Interviewer: The target is a DUF5335 family protein from Kribbella sp., possibly just one domain of it, and the binder is a 76-residue minibinder.

Target sequence: MITTTTITEIEPDDWQAELDRLTWQHEGDYVTIEVVGASLGDQVEVDRLPFAYVTYDHKADTALIVVGGTTARLPVALRHLITRPVKVVIDQEADSLLITDSDDTTTVVRFYRGE

Starting design: RRRVTRTEHALYAPDGRVLLRAYVDVYAEPGGLRAETEIVHSSTGERFVDSRPVRDFRTVANPRRREAVMRAILAQ

The predicted pose of the binder on its target:
């Protein structure tokens, strides 16, 4: 598939490496997480909370998005698990990550520069 | 019924130790969403379980709301 320079579908073999790169690229950022599905509509899960990391565990076939964590100001970490992802898209212009699972549910992560 | 999301929440002490962990599954059902939550006390293993209809993900997955619930459990 030929994509523009701003929107890239990541090949499955590259998911772990590319999500690790995205984590370093957005160190210190905040995120909004939305979950979109046919019976759900658009559901906001996280509204501008501190980004921790995103990764893919190939042994578990699970993508993981982590928000918050070990600071006194936000001592609760949220780990959002996406089992059996089938499509991972990075939109550089929108600073967003889209992960679609085998049930056609899409999780949208938008990155915002930290203060 | 169909599980839509799975989230895990960990409440940390200042020294980094996990005090409580919550496991939340949200299901799509006719008429709406249902959240099934298990909260585990890390030091005792005691479990608190709940299943209820929910309107949206914010009331279930929001870390700040989860923190308030978890701290109320610790205070008991």
């Amino acid at each position: 598939m030929i994509t523009t320079t701003t929107i890239t579908e990541i090949e499955p073999d590259d998911w772990q490496a590319e999500l690790d790169r995205l984590t370093w690229q957005h160190e210190g950022d905040y995120v909004t997480i939305e979950v979109v599905g046919a019976s759900l509509g658009d559901q906001v899960e996280v509204d501008r909370l501190p980004f921790a990391y995103v990764t893919y565990d190939h042994k578990a076939d699970t993508a993981l998005i982590v928000v918050g964590g070990t600071t006194a100001r936000l001592p609760v970490a949220l780990r959002h698990l996406i089992t059996r992802p089938v499509k991972v898209v990075i939109d550089q212009e929108a600073d967003s990550l889209l992960i679609t699972d085998s049930d056609d549910t899409t999780t949208v992560v938008r990155f915002y520069r930290g203060e | 019924r169909r599980r839509v999301t799975r989230t895990e929440h960990a409440l940390y002490a200042p020294d980094g130790r996990v005090l409580l962990r919550a496991y939340v599954d949200v299901y799509a059902e006719p008429g709406g969403l249902r959240a099934e939550t298990e909260i585990v006390h890390s030091s005792t293993g005691e479990r608190f379980v709940d299943s209820r209809p929910v309107r949206d993900f914010r009331t279930v997955a929001n870390p700040r709301r989860r923190e308030a619930v978890m701290r109320a459990i610790l205070a008991q």

How does the binder sit?

Designer: Its first strand runs alongside a target strand, with binder Arg6, Glu8, Ala10 and Tyr12 making backbone hydrogen bonds to target Leu81, Arg79, Ala77 and Pro75, respectively. From the binder's first helix, Phe57 rests against target Val35, Leu40, Gln43 and Glu45. From its second, Pro63 meets target Leu49 and Leu74. These structures, and every effect on binding we discuss, are computed rather than measured.

Interviewer: Each round changes the parent, meaning the best design so far. Does H9F strengthen or weaken the complex?

Designer: It is predicted to weaken it. His9, on the binder's first strand, lies against target Leu78. Phenylalanine keeps that contact and adds target Val76, but binder Thr7 leaves target His80 for Glu45 and Leu78. The larger ring may disturb the strand's fit.

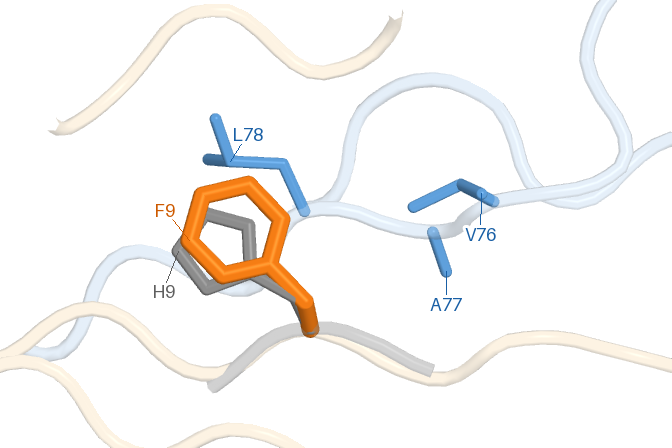
H9F beside target Val76, Ala77 and Leu78, with the old side chain gray, the new one orange and target residues blue. These views use one predicted model apiece and draw its polar contacts as dashes; the discussion ignores those that don't recur across predictions.

Interviewer: Does E8W compromise binding relative to the parent?

Designer: Yes, severely, in the prediction. Binder Glu8 forms a salt bridge with target Arg79 and also touches Leu81. Tryptophan is bulky and uncharged, so it cannot make that bridge. The variant has no reliable placement on the target, leaving its new contacts unknown.

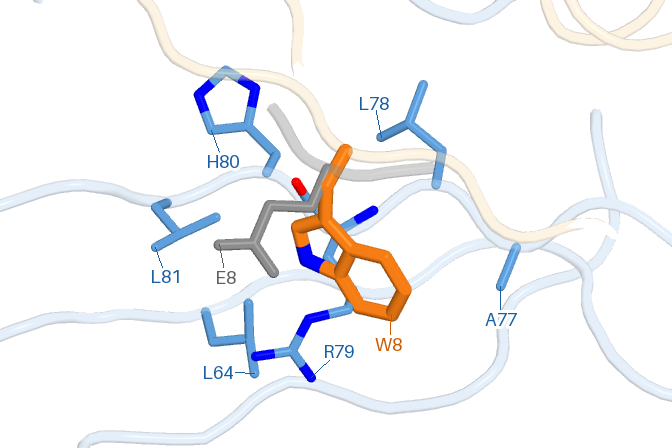
E8W laid onto the earlier design's pose, near target Leu64 and Ala77 through Leu81.

Interviewer: Would the E67Q variant outcompete the parent for the target?

Designer: No, it would be expected to lose. Glu67, in the binder's second helix, lies against target Pro75 and Val76, and so does glutamine. The change removes a charge while keeping nearly the same shape, and the contacts don't explain the loss.

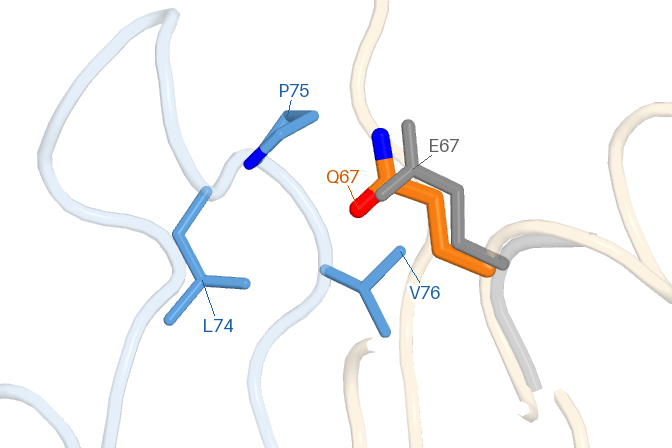
E67Q with target Leu74, Pro75 and Val76.

Interviewer: Say what E8K does to the interaction.

Designer: It loosens the modelled interaction greatly, and again no trustworthy pose emerges. Lysine puts a positive charge where glutamate paired with target Arg79. Repulsion may contribute, but what it shares with tryptophan is the missing carboxylate.

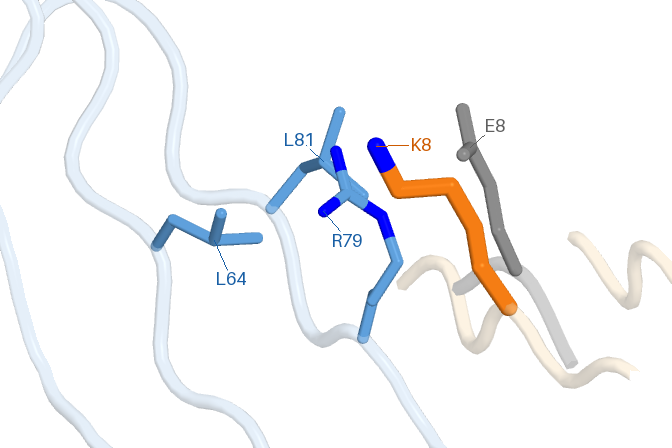
E8K laid onto the earlier design's pose, near target Leu64, Arg79 and Leu81.

Interviewer: Consider H9Y. Does it raise, lower or preserve binding?

Designer: It lowers predicted binding. Like phenylalanine, tyrosine reaches target Val76 as well as Leu78, and binder Thr7 again abandons target His80. Binder Glu8 also stops nestling against target Arg79. Both larger rings seem to gain contact at their neighbours' expense.

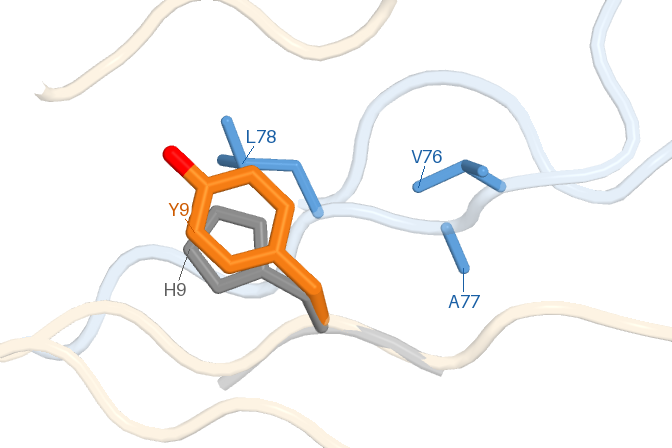
H9Y with target Val76, Ala77 and Leu78.

Interviewer: Does R58H weaken the interaction?

Designer: No, the computed interaction is essentially unaffected, so the parent stays. Arg58, in the binder's first helix, leans on target Val44, whereas His58 makes a backbone hydrogen bond to it. That bond needs no particular side chain, which may explain the tolerance.

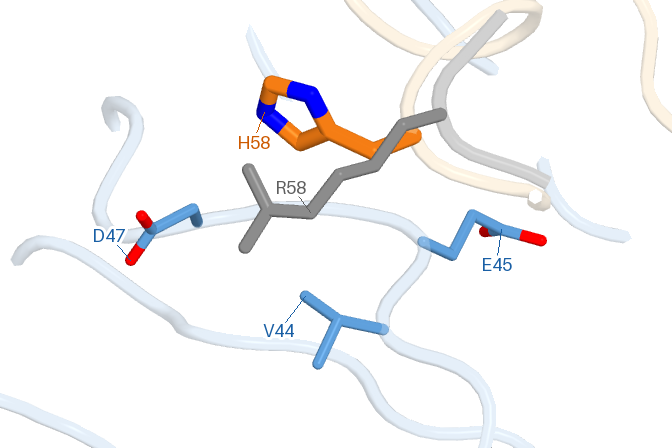
R58H with target Val44, Glu45 and Asp47.

Interviewer: Does R6E strengthen or weaken the complex?

Designer: It strengthens the predicted complex and becomes the parent. Both residues touch target Leu81 and pair with its backbone, so the contacts offer no explanation. One possibility is that the acidic side chain offsets the three arginines at the start of the binder's strand.

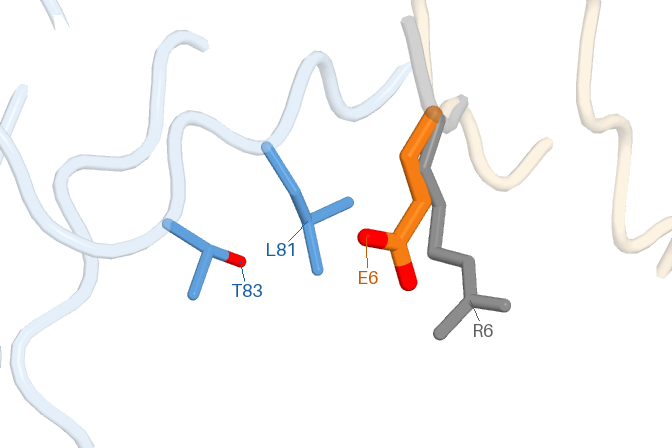
R6E with target Leu81 and Thr83.

Interviewer: Does T7R compromise binding relative to this new parent?

Designer: Yes, it is predicted to. Binder Thr7 sits against target His80, but arginine contacts Val76 instead, and the pose shifts. Binder Arg2 gains a salt bridge to target Asp103, while binder Val4 and Thr5 lose target Leu40 and Val35, respectively. The long, charged side chain probably doesn't fit where threonine did.

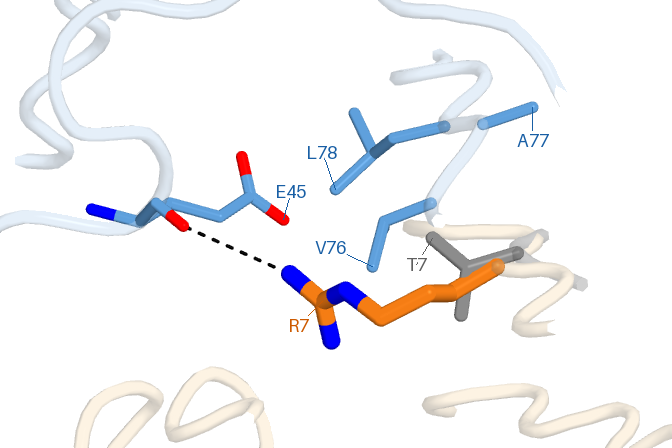
T7R with target Glu45, Val76, Ala77 and Leu78, the old binder laid onto the new pose.

Interviewer: Would the T5S variant outcompete the parent?

Designer: Yes, the prediction suggests it would, and it is carried forward with R6E. Binder Thr5 touches target Val35 and His80. Serine, a methyl group smaller, trades those contacts for a hydrogen bond to target Glu45. Binder Phe57 and Arg58 also gain hydrogen bonds to target Gln43 and Val44, so the smaller residue may let the first helix settle better.

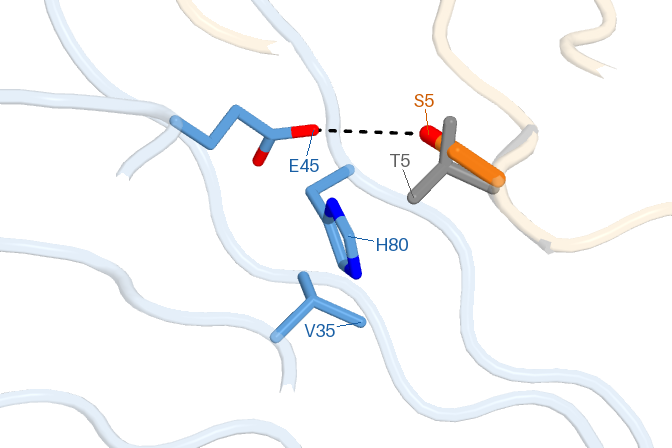
T5S with target Val35, Glu45 and His80.

Interviewer: Say what L11V does to the interaction.

Designer: It loosens the predicted interaction sharply. Leu11, on the binder's strand, covers target Pro75 and Val76, while the shorter valine only grazes Val76. Binder Pro63 loses target Leu74, and binder Arg58 loses its backbone bond to target Val44. Being hydrophobic is apparently not enough without the reach.

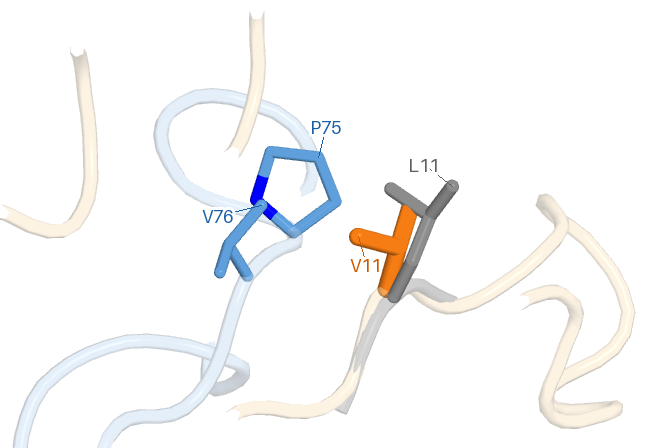
L11V with target Pro75 and Val76.

Interviewer: Consider L11F. Does it raise, lower or preserve binding?

Designer: It lowers computed binding, though less drastically than valine. Phenylalanine still covers target Pro75 and Val76, but binder Pro63 again loses target Leu74. I infer that the ring has enough reach but suits this patch less well than leucine's branched shape.

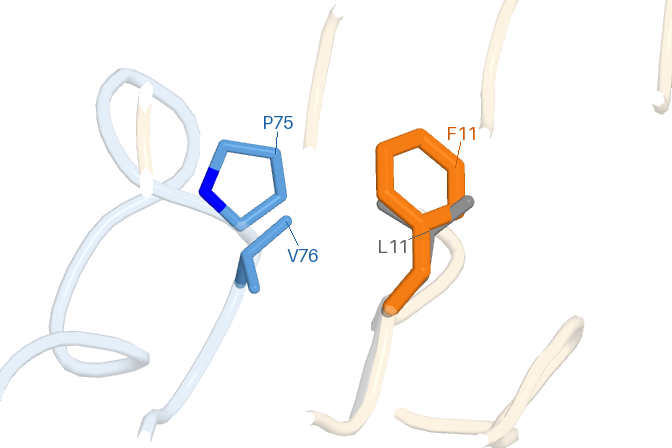
L11F with target Pro75 and Val76.

Interviewer: Does A10L weaken the interaction?

Designer: No, the modelled interaction tightens, and A10L joins T5S and R6E in the parent. Binder Ala10 offers just a backbone bond to target Ala77. Leucine keeps it and also reaches target Arg79. Arginine's charged tip sits on a hydrocarbon stem, which plausibly makes a good surface for leucine.

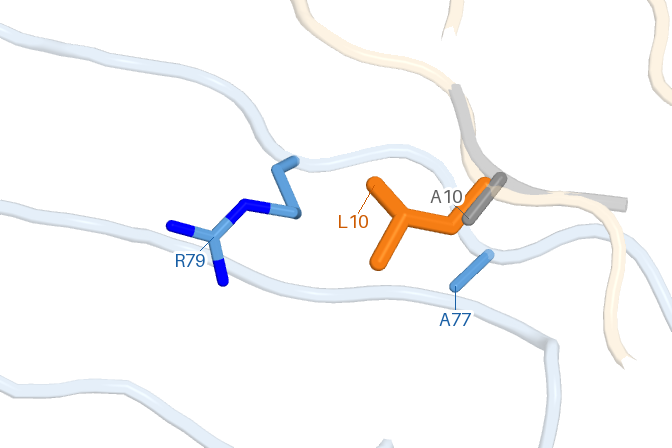
A10L with target Ala77 and Arg79.

Interviewer: Does R58K strengthen or weaken the complex?

Designer: Neither, as predicted, so arginine stays. In this parent, binder Arg58 has a backbone bond to target Val44 and a salt bridge to Asp47. Lysine, also positive, keeps both and adds close contact with those residues, to no evident benefit.

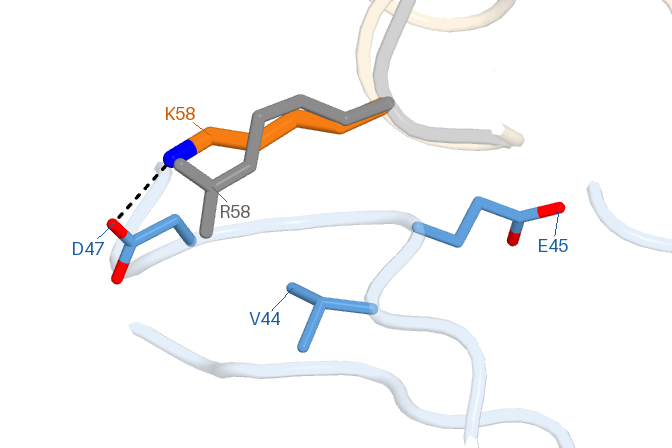
R58K with target Val44, Glu45 and Asp47.

Interviewer: Does L10Q compromise binding relative to the parent?

Designer: Yes, it compromises predicted binding. Glutamine keeps the backbone bond to target Ala77 and still touches Arg79, though binder Glu8 loses target Leu81. Taken with alanine, this suggests that position 10 benefits from a side chain that is both long enough and nonpolar.

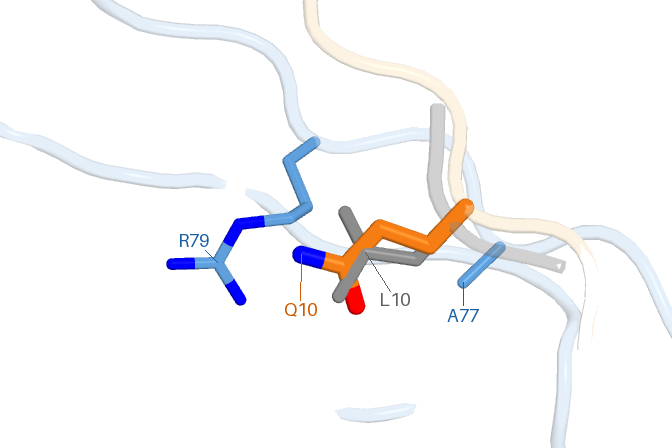
L10Q with target Ala77 and Arg79.

Interviewer: Would the E8A variant outcompete the parent?

Designer: No, it would be expected to lose heavily. The salt bridge to target Arg79 disappears, and the pose shifts so that binder Ala8 pairs with target Ala77 instead. Binder Glu6 loses its backbone bond to target Leu81. Alanine brings neither bulk nor positive charge, so the three substitutions together suggest that glutamate itself holds the strand in register.

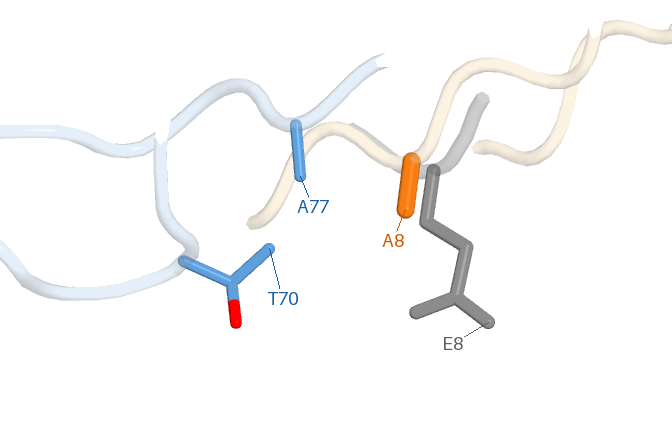
E8A with target Thr70 and Ala77, the old binder laid onto the new pose.

Interviewer: Say what R66L does to the interaction.

Designer: It loosens it in the prediction. Arg66, in the binder's second helix, reaches target Val76 in this parent, whereas leucine makes no lasting contact with the target. Binder Arg58 also loses its backbone bond to target Val44. Leucine may simply be too short.

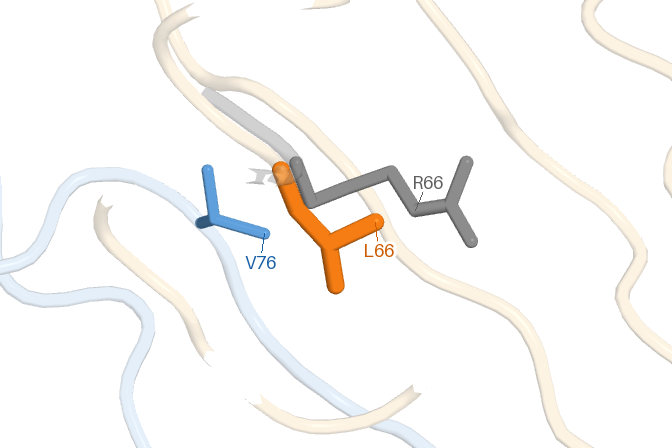
R66L with target Val76.

Interviewer: Consider L11Q. Does it raise, lower or preserve binding?

Designer: It lowers predicted binding steeply. Glutamine touches target Val76 but gives up Pro75, and binder Pro63 loses target Leu49. A polar amide probably suits this greasy patch poorly. Both replacements that lose Pro75, valine and glutamine, cost more than phenylalanine, which keeps it.

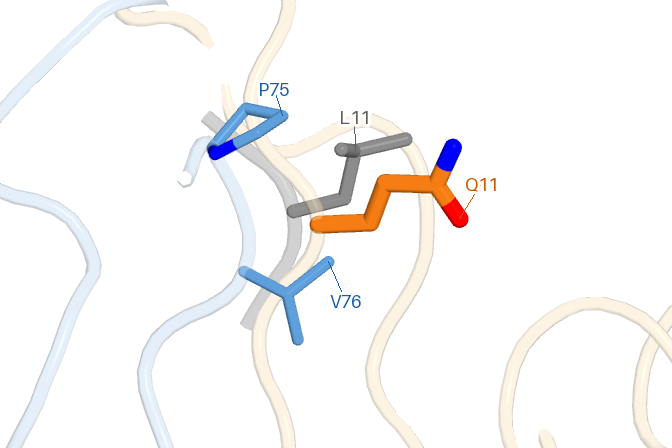
L11Q with target Pro75 and Val76.

Interviewer: Does V4F weaken the interaction?

Designer: Yes, it greatly weakens the computed interaction. Val4, early in the binder's strand, touches target Leu40. Phenylalanine keeps that, adds contact with target His80, and hydrogen-bonds to His80 and Leu81. Those gains don't explain the loss. Since Leu81 is binder Glu6's backbone partner in the parent, the ring may be distorting the strand pairing.

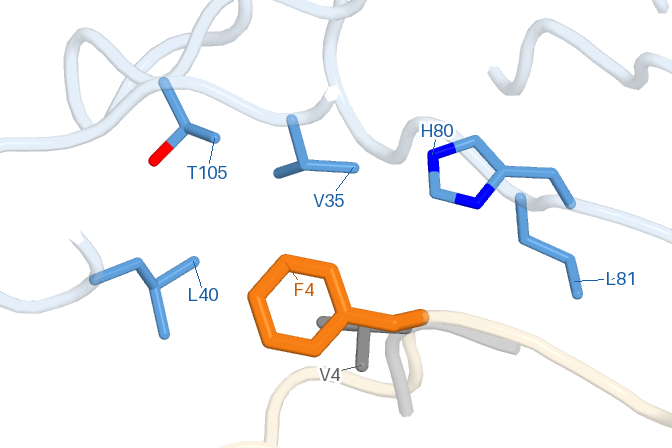
V4F with target Val35, Leu40, His80, Leu81 and Thr105, the old binder laid onto the new pose.

Interviewer: Does Y12E strengthen or weaken the complex?

Designer: It does neither in the model, and the parent keeps tyrosine. Binder Tyr12 touches target Gly69 and makes a backbone bond to Pro75. Glutamate loses the first and keeps the second, suggesting that the ring contributes little here.

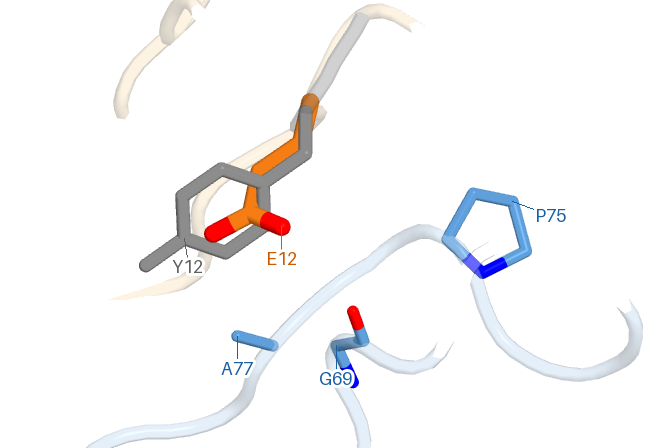
Y12E with target Gly69, Pro75 and Ala77.

Interviewer: Which design comes out best overall?

Designer: The one carrying T5S+R6E+A10L. It is predicted to bind far better than the starting design, and its modelled interface is a confident one.

Final design: RRRVSETEHLLYAPDGRVLLRAYVDVYAEPGGLRAETEIVHSSTGERFVDSRPVRDFRTVANPRRREAVMRAILAQ

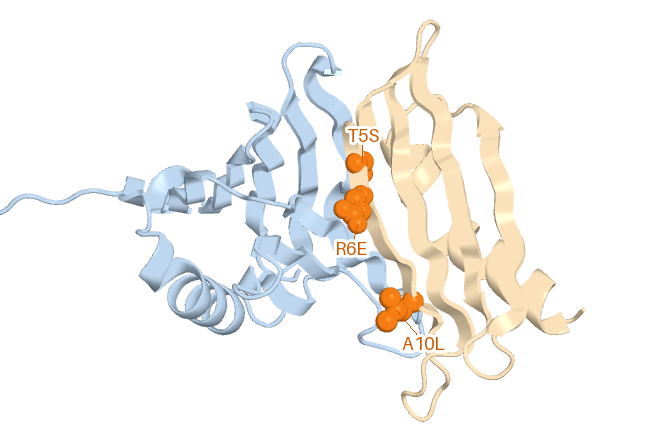
The whole final complex, with the target pale blue, the binder pale orange and the side chains that differ from the start as orange spheres.

Interviewer: So what does this target want from a binder?

Designer: The predictions favor a strand paired in register with the target's stretch from Pro75 to Leu81. Two binder side chains appear to carry much of that interface: Glu8, whose carboxylate meets target Arg79, and Leu11, which has the reach and nonpolar shape to cover target Pro75 and Val76.

Around them, the predictions favor leucine at binder position 10 against target Arg79, a small serine at 5 bonding to target Glu45, and glutamate over arginine at 6. They also favor keeping binder Arg66 and Glu67 beside target Val76. Binder Phe57 and Pro63 supply further nonpolar contact, though neither is varied here. Positions 12 and 58 tolerate the replacements tried, perhaps because their backbone bonds matter more than their side chains.

The predictions argue against removing the acid at 8, shortening the side chain at 11, or putting a polar amide at 10 or 11. They also disfavor bulkier residues in place of binder Val4, Thr7, His9 and Leu11. Along this strand, extra contacts are often a poor trade when they come with a disturbed fit.